The binder covers a mostly helical face of a VHS domain-containing protein from flowering plants (Mesangiospermae), where nonpolar patches lie among polar and charged side chains. It is a 94-residue minibinder that meets this face with its first and fourth helices. All structures and binding outcomes here are computational estimates, and none has been measured.

Target: MNPLMNWGNKQAKDVVKAVKKRLQNKNPRVQFLALTLLETMIKNCGDFVHFQVVDREVLHDMVKIVRKSTDMQVRDKILVLLDSWQEAFGGPGGKYPQYYHAYAELKVRLEVLHASNIC

Starting design: MDIEVIEQIEEILKLIKELDKVSSDDKEERERLKEEIKEKFEEFFDHVERDVKSEEDLEEFVKIGRELINVPTDKEAKQLVALKLFSAALKILN

Backbone model:
Amino acid sequence: MNPLMNWGNKQAKDVVKAVKKRLQNKNPRVQFLALTLLETMIKNCGDFVHFQVVDREVLHDMVKIVRKSTDMQVRDKILVLLDSWQEAFGGPGGKYPQYYHAYAELKVRLEVLHASNIC
Amino acid sequence: MDIEVIEQIEEILKLIKELDKVSSDDKEERERLKEEIKEKFEEFFDHVERDVKSEEDLEEFVKIGRELINVPTDKEAKQLVALKLFSAALKILN
């Protein structure tokens, strides 16, 4: 077992756990910043972060937020992220089908968001 | 200001990617980018430092700065540096 991989997995675990905790905070400003941080982490940290997002069911928390009517900006951010991530990571034969599954639970709302964002 | 911290981290990571694209023979451009990375990390550190509560945390930030200067070329090493920066940012976010 590679010691550097073990360290990376442990760091990703702690960071994603902290992000998940902030998403569960009722304050939409805290939630929005957590989503922004998660977006950047996914952009830069590869499979270390993807595995933890899936394993800790962060996508489930995001779906719950959209369904339970939090702040409009937070909901729209989540919808944009899931649309982007299912495209990038969740397709047929992809490593992380959970991104597509979360996207699919919210598909109707994603169609509305796309229509309103056509500029 | 939490969004500003995220933007600072993104800027540092962008500069690291730029440095990785510069030829190893172009020593002047490589040194210029290393100095810019150092400056941006120092700005990030100054922003974070007022919330750092222990000398152990301060020493960890110094170690992160040294890793940035020694430019990770491996994709995995860049991901690990990014994880360190995000871990530091999370200690600041309330």

Each trial mutates the working design, the best so far, and is compared with it. Mutated residues always belong to the binder, and the residues they touch to the target.

## Trial 1: Leu13 and Glu76

Alanine goes in place of Leu13, which packs against the target's Asn44, and aspartate in place of Glu76, which rests on Met5 and Phe48. The variant comes out far behind in the prediction, with no reliable placement on the target. Both side chains are shorter, so lost reach is a plausible cause, though neither mutation is isolated.

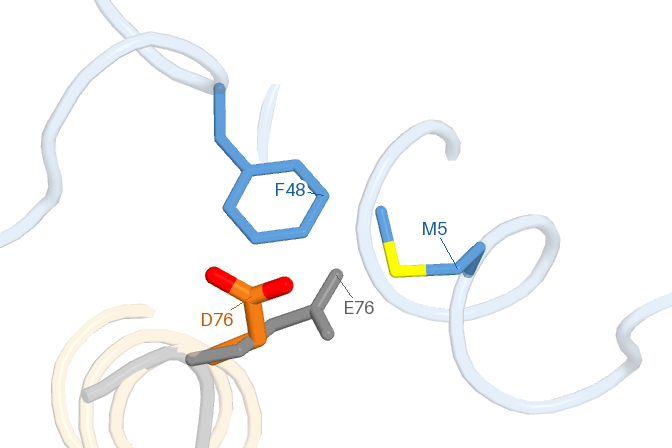
Aspartate in place of Glu76 near Met5 and Phe48, with the old side chain gray, the new one orange and target residues blue. The close-ups each come from a single predicted structure, whose polar contacts are dashed; only those that persist from model to model count as bonds in the text.

## Trial 2: Gln8 and Leu13

Methionine goes in place of both Gln8, which has no lasting target contact, and Leu13, which lies against Asn44. This variant is predicted to bind better and becomes the working design. Met13 still packs on Asn44 and Met8 makes no regular contact, so the contacts leave the gain unexplained.

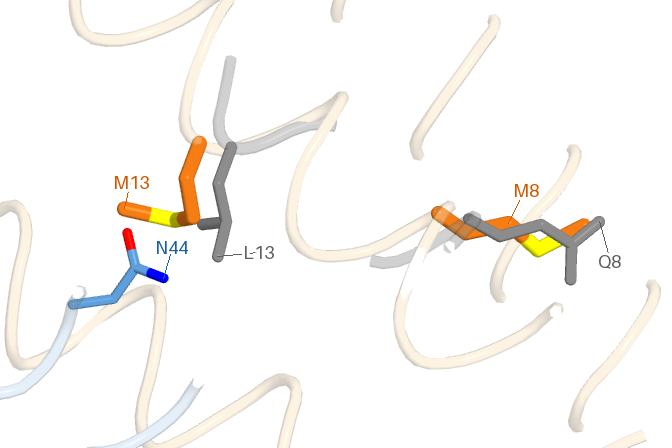
Methionine in place of Leu13 and Gln8, with the target's Asn44.

## Trial 3: Ile6 and Leu15

This trial puts alanine in place of Ile6, which packs on Thr36, Leu37 and Thr40, and valine in place of Leu15, outside the interface. Predicted binding is worse. Ala6 only grazes those partners, the binder's Glu10 loses its hydrogen bond to Thr40, and its Leu90 leaves Leu37. A methyl group is probably too small to seat the first helix.

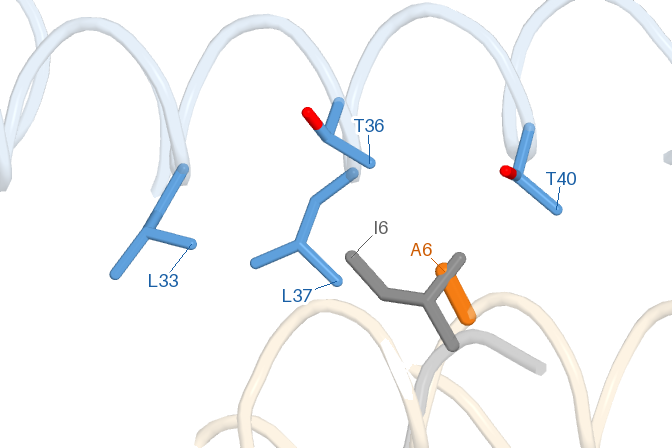
Alanine in place of Ile6, beside Leu33, Thr36, Leu37 and Thr40.

## Trial 4: Asp2, Lys17 and Leu83

Glutamine goes in place of Asp2, which brushes Leu33, and aspartate in place of Lys17, which hydrogen-bonds to Asn44. Arginine goes in place of Leu83, which sits against Gly8, Ala12, Cys45 and Phe48. The prediction puts this variant far behind and cannot place it confidently. Forcing a long, charged arginine into a nonpolar pocket is the likeliest cause, although the other mutations may contribute.

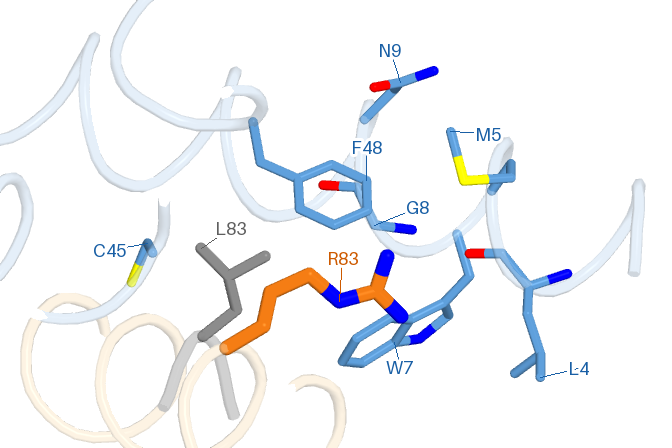
Arginine in place of Leu83, laid onto the earlier design's pose near Trp7, Gly8, Cys45 and Phe48.

## Trial 5: Glu28 and Leu83

The mutations are lysine in place of Glu28, away from the target, and isoleucine in place of Leu83, in the pocket by Cys45 and Phe48. The result is predicted to bind worse. Ile83 trades Gly8 for Gln11, while the binder's Leu80 leaves Trp7, Leu90 leaves Leu37 and Ile6 leaves Thr40. Isoleucine branches closer to the backbone, which may disturb how the helix sits.

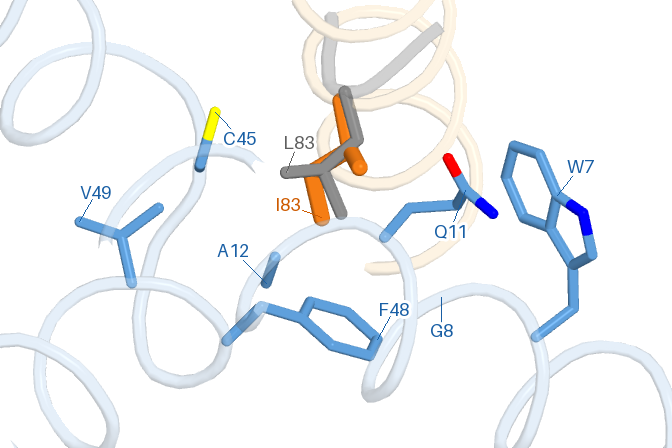
Isoleucine in place of Leu83, among Gly8, Gln11, Ala12, Cys45 and Phe48.

## Trial 6: Glu10 and Leu90

Isoleucine goes in place of Glu10, the hydrogen-bond partner of Thr40, and phenylalanine in place of Leu90, which packs on Val15, Ala18 and Leu37. The pair comes out far behind in the prediction. Ile10 cannot make that bond and touches Thr36 instead. Phe90 adds Val19 and Arg22, but the binder's Ile6 loses Thr36 and Thr40, and Leu80 loses Leu4. The missing bond, a ring that props the helices away, or both could be responsible.

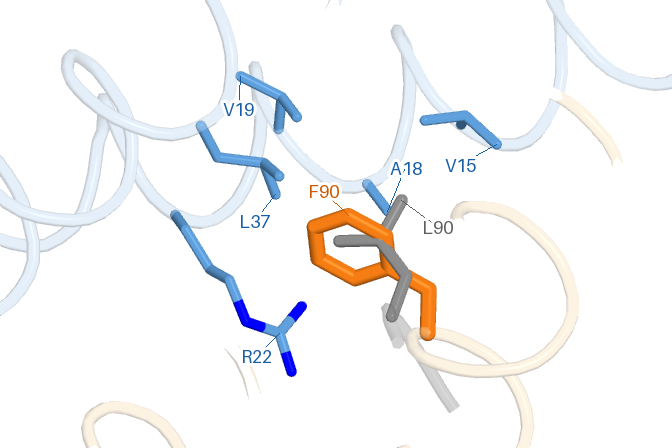
Phenylalanine in place of Leu90, with Val15, Ala18, Val19, Arg22 and Leu37.

## Trial 7: Lys17, Glu56 and Ala82

Here serine goes in place of Lys17, which hydrogen-bonds to Asn44, aspartate in place of the noncontacting Glu56, and lysine in place of Ala82, which packs on Asn44. Predicted binding is about level, and the working design stays. Ser17 lets go of Asn44 while Lys82 forms a hydrogen bond to it, so one lysine may stand in for the other.

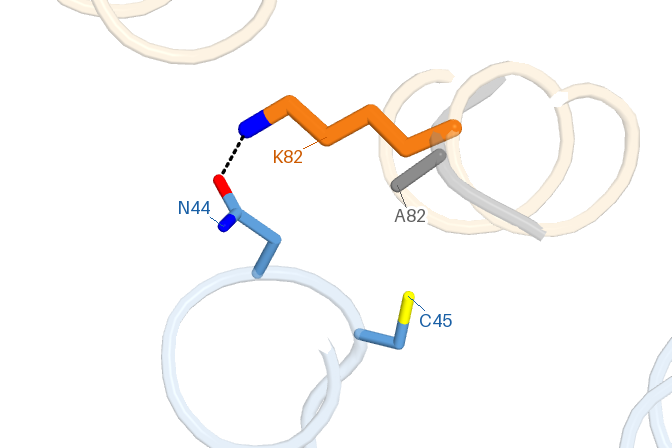
Lysine in place of Ala82, next to Asn44 and Cys45.

## Trial 8: Ile3 and Ile6

Methionine goes in place of Ile3, now only grazing Leu33 and Thr36, and alanine in place of Ile6, which covers Thr36, Leu37 and Thr40. The variant is predicted to bind far worse. Met3 reaches Phe32 and Leu33, but Ala6 keeps little contact. The binder again loses Glu10's bond to Thr40 and Leu90's packing on Leu37, and Leu80 leaves Leu4. The echo of trial 3 points toward Ala6.

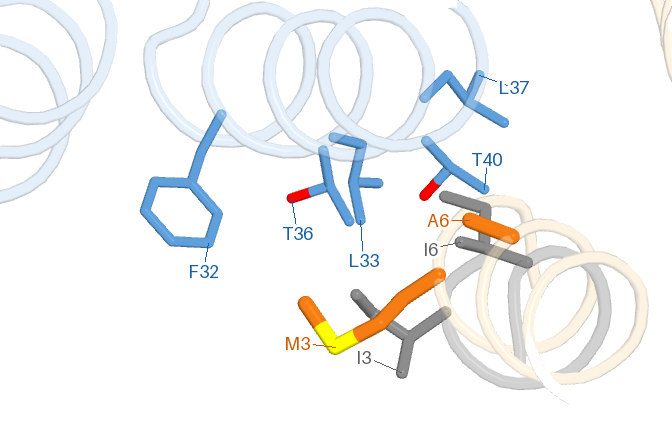
Alanine in place of Ile6 and methionine in place of Ile3, with Phe32, Leu33, Thr36, Leu37 and Thr40.

## Trial 9: Leu83 and Phe86

Isoleucine goes in place of the pocket residue Leu83, and leucine in place of Phe86, which spans Leu37, Thr40, Met41 and Cys45. In the prediction, this comes out behind. Ile83 gains Gln11 but gives up Gly8 and Ala12, and Leu86 keeps only Leu37 and Met41. Both probably fill their sites less well.

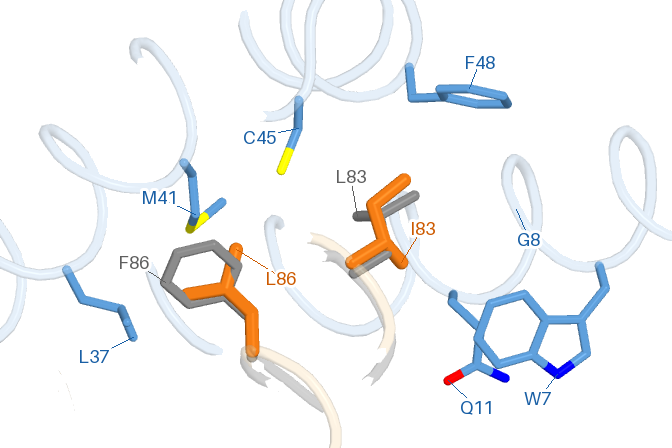
Isoleucine in place of Leu83 and leucine in place of Phe86, with Gly8, Gln11, Leu37, Met41, Cys45 and Phe48.

## Trial 10: Lys17, Gln79 and Phe86

This trial puts asparagine in place of Lys17, bonded to Asn44, histidine in place of Gln79, on Cys45 and Phe48, and leucine in place of Phe86, over Leu37, Thr40, Met41 and Cys45. Binding is predicted to be worse. His79 keeps its partners and adds Gly46, but Asn17 loses Asn44 and Leu86 again falls short of Cys45. The smaller side chain at 86 and the missing bond are both plausible costs.

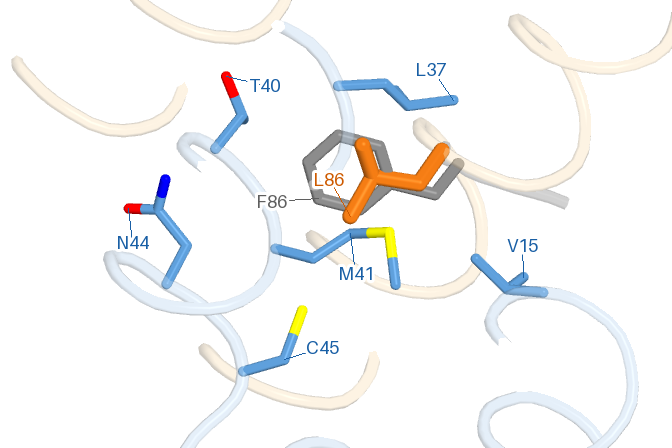
Leucine in place of Phe86, near Leu37, Thr40, Met41 and Cys45.

## Trial 11: Ile3 and Ile6

Leucine goes in place of Ile3, lightly touching Leu33 and Thr36, and alanine in place of Ile6, packed on Thr36, Leu37 and Thr40. The variant falls behind in the prediction. Leu3 packs on Thr36 and Ala6 only on Leu37, while the binder's Glu10 leaves Thr40 and Leu90 leaves Leu37. Every Ala6 variant has lost that Thr40 bond, suggesting that bulk at position 6 holds its neighbors in place.

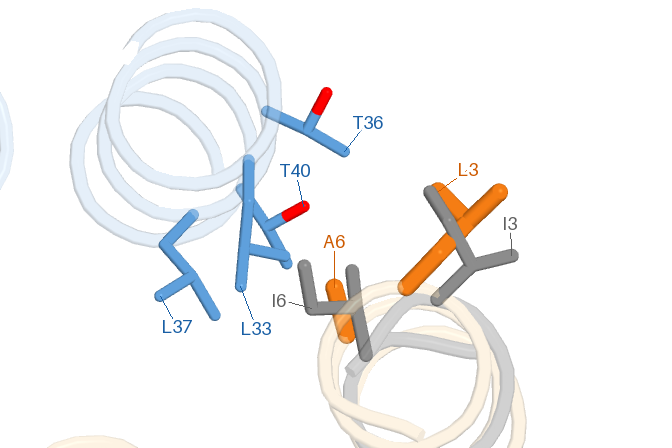
Alanine in place of Ile6 and leucine in place of Ile3, with Leu33, Thr36, Leu37 and Thr40.

## Trial 12: Ile3, Phe45 and Ala82

Methionine goes in place of Ile3, which brushes Leu33 and Thr36. Lysine goes in place of both the binder's Phe45, outside the interface, and Ala82, against Asn44. The combination comes out ahead in the prediction and is now the working design.

Met3 packs on Phe32, Leu33 and Thr36, Lys82 packs on Asn44, and Lys45 stays clear of the target. The binder's Lys17 loses its bond to Asn44, and Ile6 loses Leu37 and Thr40. Methionine's reach may help when Ile6 is present, as it was not in trial 8, but no mutation can be credited alone.

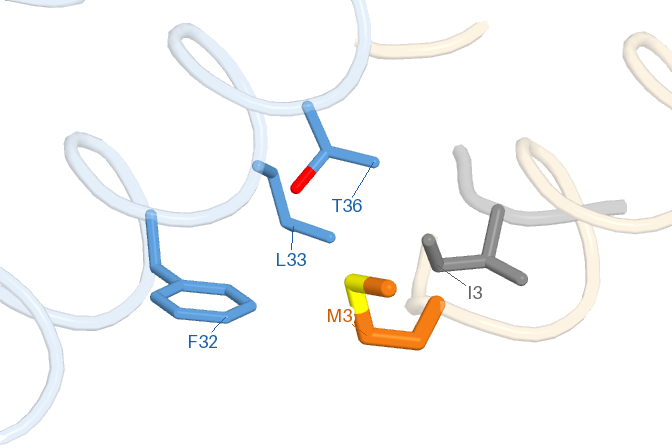
Methionine in place of Ile3, with Phe32, Leu33 and Thr36.

## Trial 13: Gln79 and Asn94

The mutations are methionine in place of Gln79, which packs on Cys45 and Phe48, and glutamate in place of Asn94, which skims Arg22. The variant is predicted to bind worse. Met79 keeps the same partners, and Glu94 makes a backbone hydrogen bond to Asn25. Despite some gains elsewhere, the binder's Leu80 and Leu83 both leave Phe48, and Leu80 also leaves Leu4. That lost nonpolar packing may outweigh the additions.

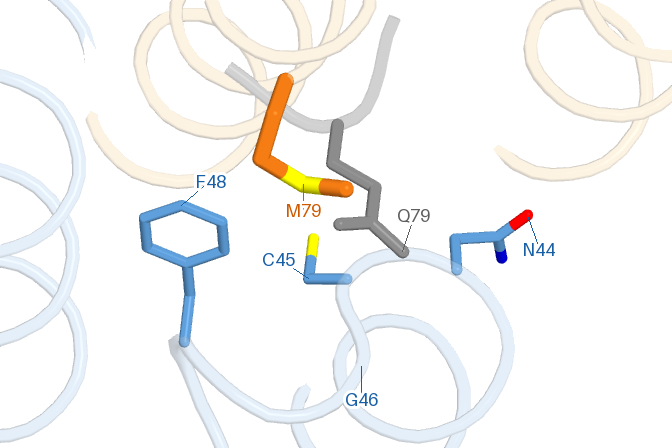
Methionine in place of Gln79, beside Asn44, Cys45, Gly46 and Phe48.

## Trial 14: Ile6 and Leu90

Leucine goes in place of Ile6, now on Leu33 and Thr36. Tryptophan goes in place of Leu90, which packs on Val15, Arg22 and Leu37 and makes a backbone hydrogen bond to Arg22. Predicted binding is much worse. Leu6 shifts to Thr36 and Leu37, while Trp90 gains Ala18 but loses Val15 and the bond. Together with trial 6, this suggests that rings are too bulky at 90, although each came with another mutation.

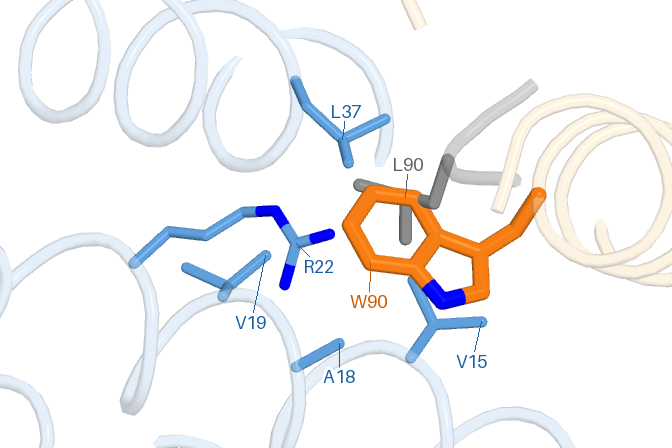
Tryptophan in place of Leu90, among Val15, Ala18, Val19, Arg22 and Leu37.

## Trial 15: Met3 and Leu83

Valine goes in place of Met3, which covers Phe32, Leu33 and Thr36, and serine in place of Leu83, which contacts Ala12, Cys45 and Phe48. The prediction leaves this variant far behind, without a dependable pose. Small, polar serine probably leaves the pocket unfilled, and valine may lack methionine's reach.

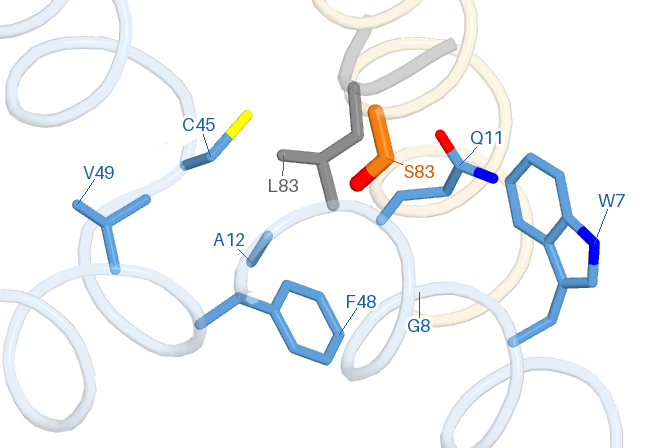
Serine in place of Leu83, with Trp7, Ala12, Cys45, Phe48 and Val49.

## Trial 16: Ser87 and Ala89

Lysine goes in place of Ser87, which just reaches Val15, and isoleucine in place of Ala89, which has no regular contact. The pair is predicted to bind better and is carried forward as the working design. Lys87 packs on Asp14 and Val15, hydrogen-bonds to Gln11 and forms a salt bridge with Asp14. Ile89 merely brushes Leu37. Lysine is the likelier contributor, since its carbon chain and charged tip both find partners, though it is not tested alone.

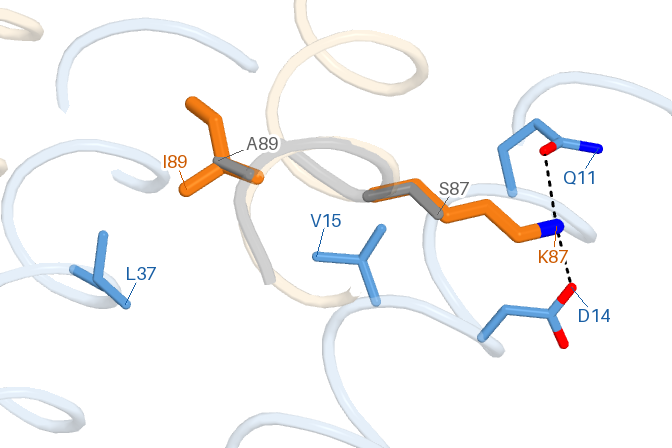
Lysine in place of Ser87 and isoleucine in place of Ala89, with Gln11, Asp14, Val15 and Leu37.

## Trial 17: Lys82, Leu83 and Leu93

Leucine goes in place of Lys82, on Asn44, and asparagine in place of Leu83, on Ala12, Cys45 and Phe48. Methionine goes in place of Leu93, which grazes Arg22 and Leu37. This variant comes out behind in the prediction.

The binder shifts, leaving Leu82 and Asn83 with only faint contacts. Met93 packs on Ala18, Val19, Arg22 and Leu37 and makes a backbone bond to Arg22, and the binder's Glu10 pairs with Lys43. However, its Leu80 leaves Leu4 and Phe48, and Lys84 leaves Trp7. These gains apparently cannot offset the loosening around position 83.

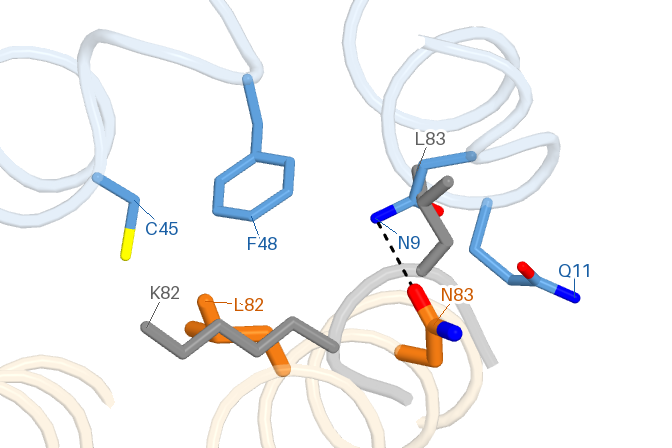
Asparagine in place of Leu83 and leucine in place of Lys82, with the old binder laid onto the new pose near Asn9, Gln11, Cys45 and Phe48.

## Trial 18: Glu4 and Glu10

Lysine goes in place of Glu4, off the interface, and arginine in place of Glu10, which hydrogen-bonds to Thr40. The prediction is essentially unchanged, so the working design stands. Arg10 packs on Thr40 without the bond and brings a positive charge near the target's Lys43. The binder's Lys82 gains a hydrogen bond to Asn44, which may compensate. The Thr40 bond thus appears dispensable here.

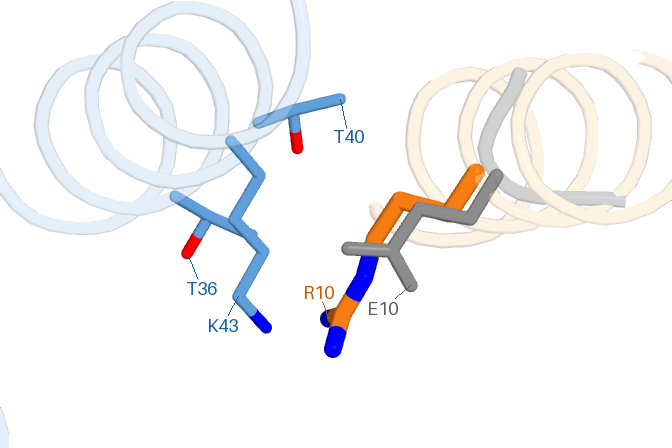
Arginine in place of Glu10, with Thr36, Thr40 and Lys43.

## Trial 19: Leu83 and Ile89

Tryptophan goes in place of Leu83, against Ala12, Cys45 and Phe48, and glutamine in place of Ile89, lightly touching Leu37. The variant is predicted to bind far worse, and no trustworthy pose emerges. Tryptophan is nonpolar but probably too large for the pocket, and Gln89's share is unknown.

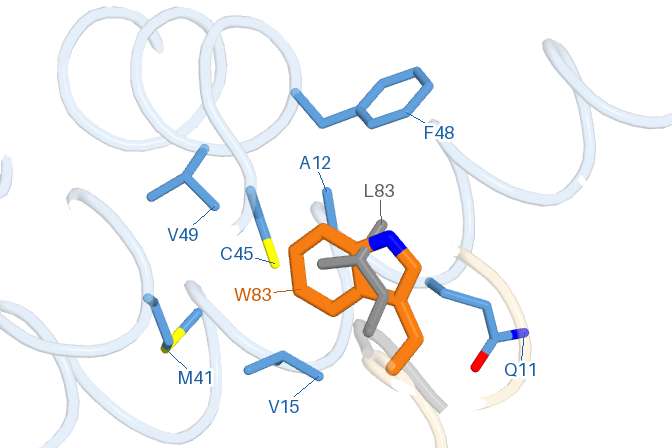
Tryptophan in place of Leu83, among Ala12, Val15, Met41, Cys45, Phe48 and Val49.

## The resulting design

The best design comes from trial 16 and carries Met3, Met8, Met13, Lys45, Lys82, Lys87 and Ile89. It comes out far ahead of the start in the prediction, with a confidently modelled interface.

Final design: MDMEVIEMIEEIMKLIKELDKVSSDDKEERERLKEEIKEKFEEFKDHVERDVKSEEDLEEFVKIGRELINVPTDKEAKQLVKLKLFKAILKILN

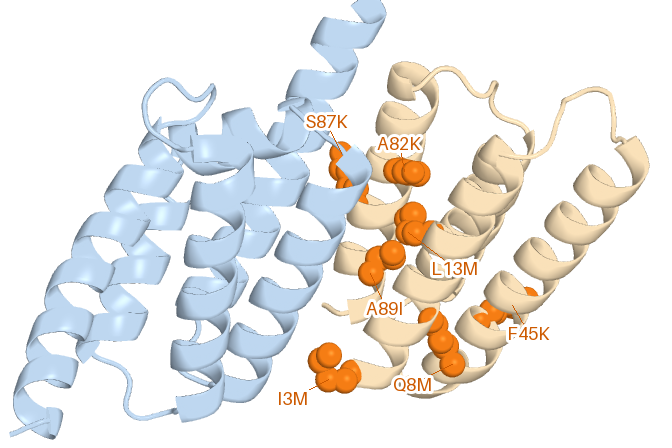
The whole final complex, with the target pale blue, the binder pale orange and side chains that differ from the start as orange spheres.

## What this target favors

The predictions favor a nonpolar core on the binder's fourth helix. Leucine suits position 83, against the target's Ala12, Cys45 and Phe48, and every variant with a charged, polar, larger or differently branched residue there falls behind. Phenylalanine at 86 covers Thr40, Met41 and Cys45, and leucine at 90 fits among Val15, Val19, Arg22 and Leu37. The binder's Gln79 and Leu80 complete the cover over Phe48, while Leu80 and Lys84 rest on Trp7.

On the first helix, the predictions favor isoleucine at 6, over the target's Leu33, Thr36 and Leu37, alongside methionine at 3, reaching Phe32. Around the core, long side chains appear to suit the polar surface: lysine at 87 for Gln11 and Asp14, and Met13 and Lys82 against Asn44. Hydrogen bonds from binder positions 10 and 17 seem more negotiable.

The patterns to avoid are alanine at 6, substitutions at 83, leucine at 86, rings at 90, and extra edge contacts that come at the expense of core packing. Because mutations always come in groups, each of these preferences remains an inference.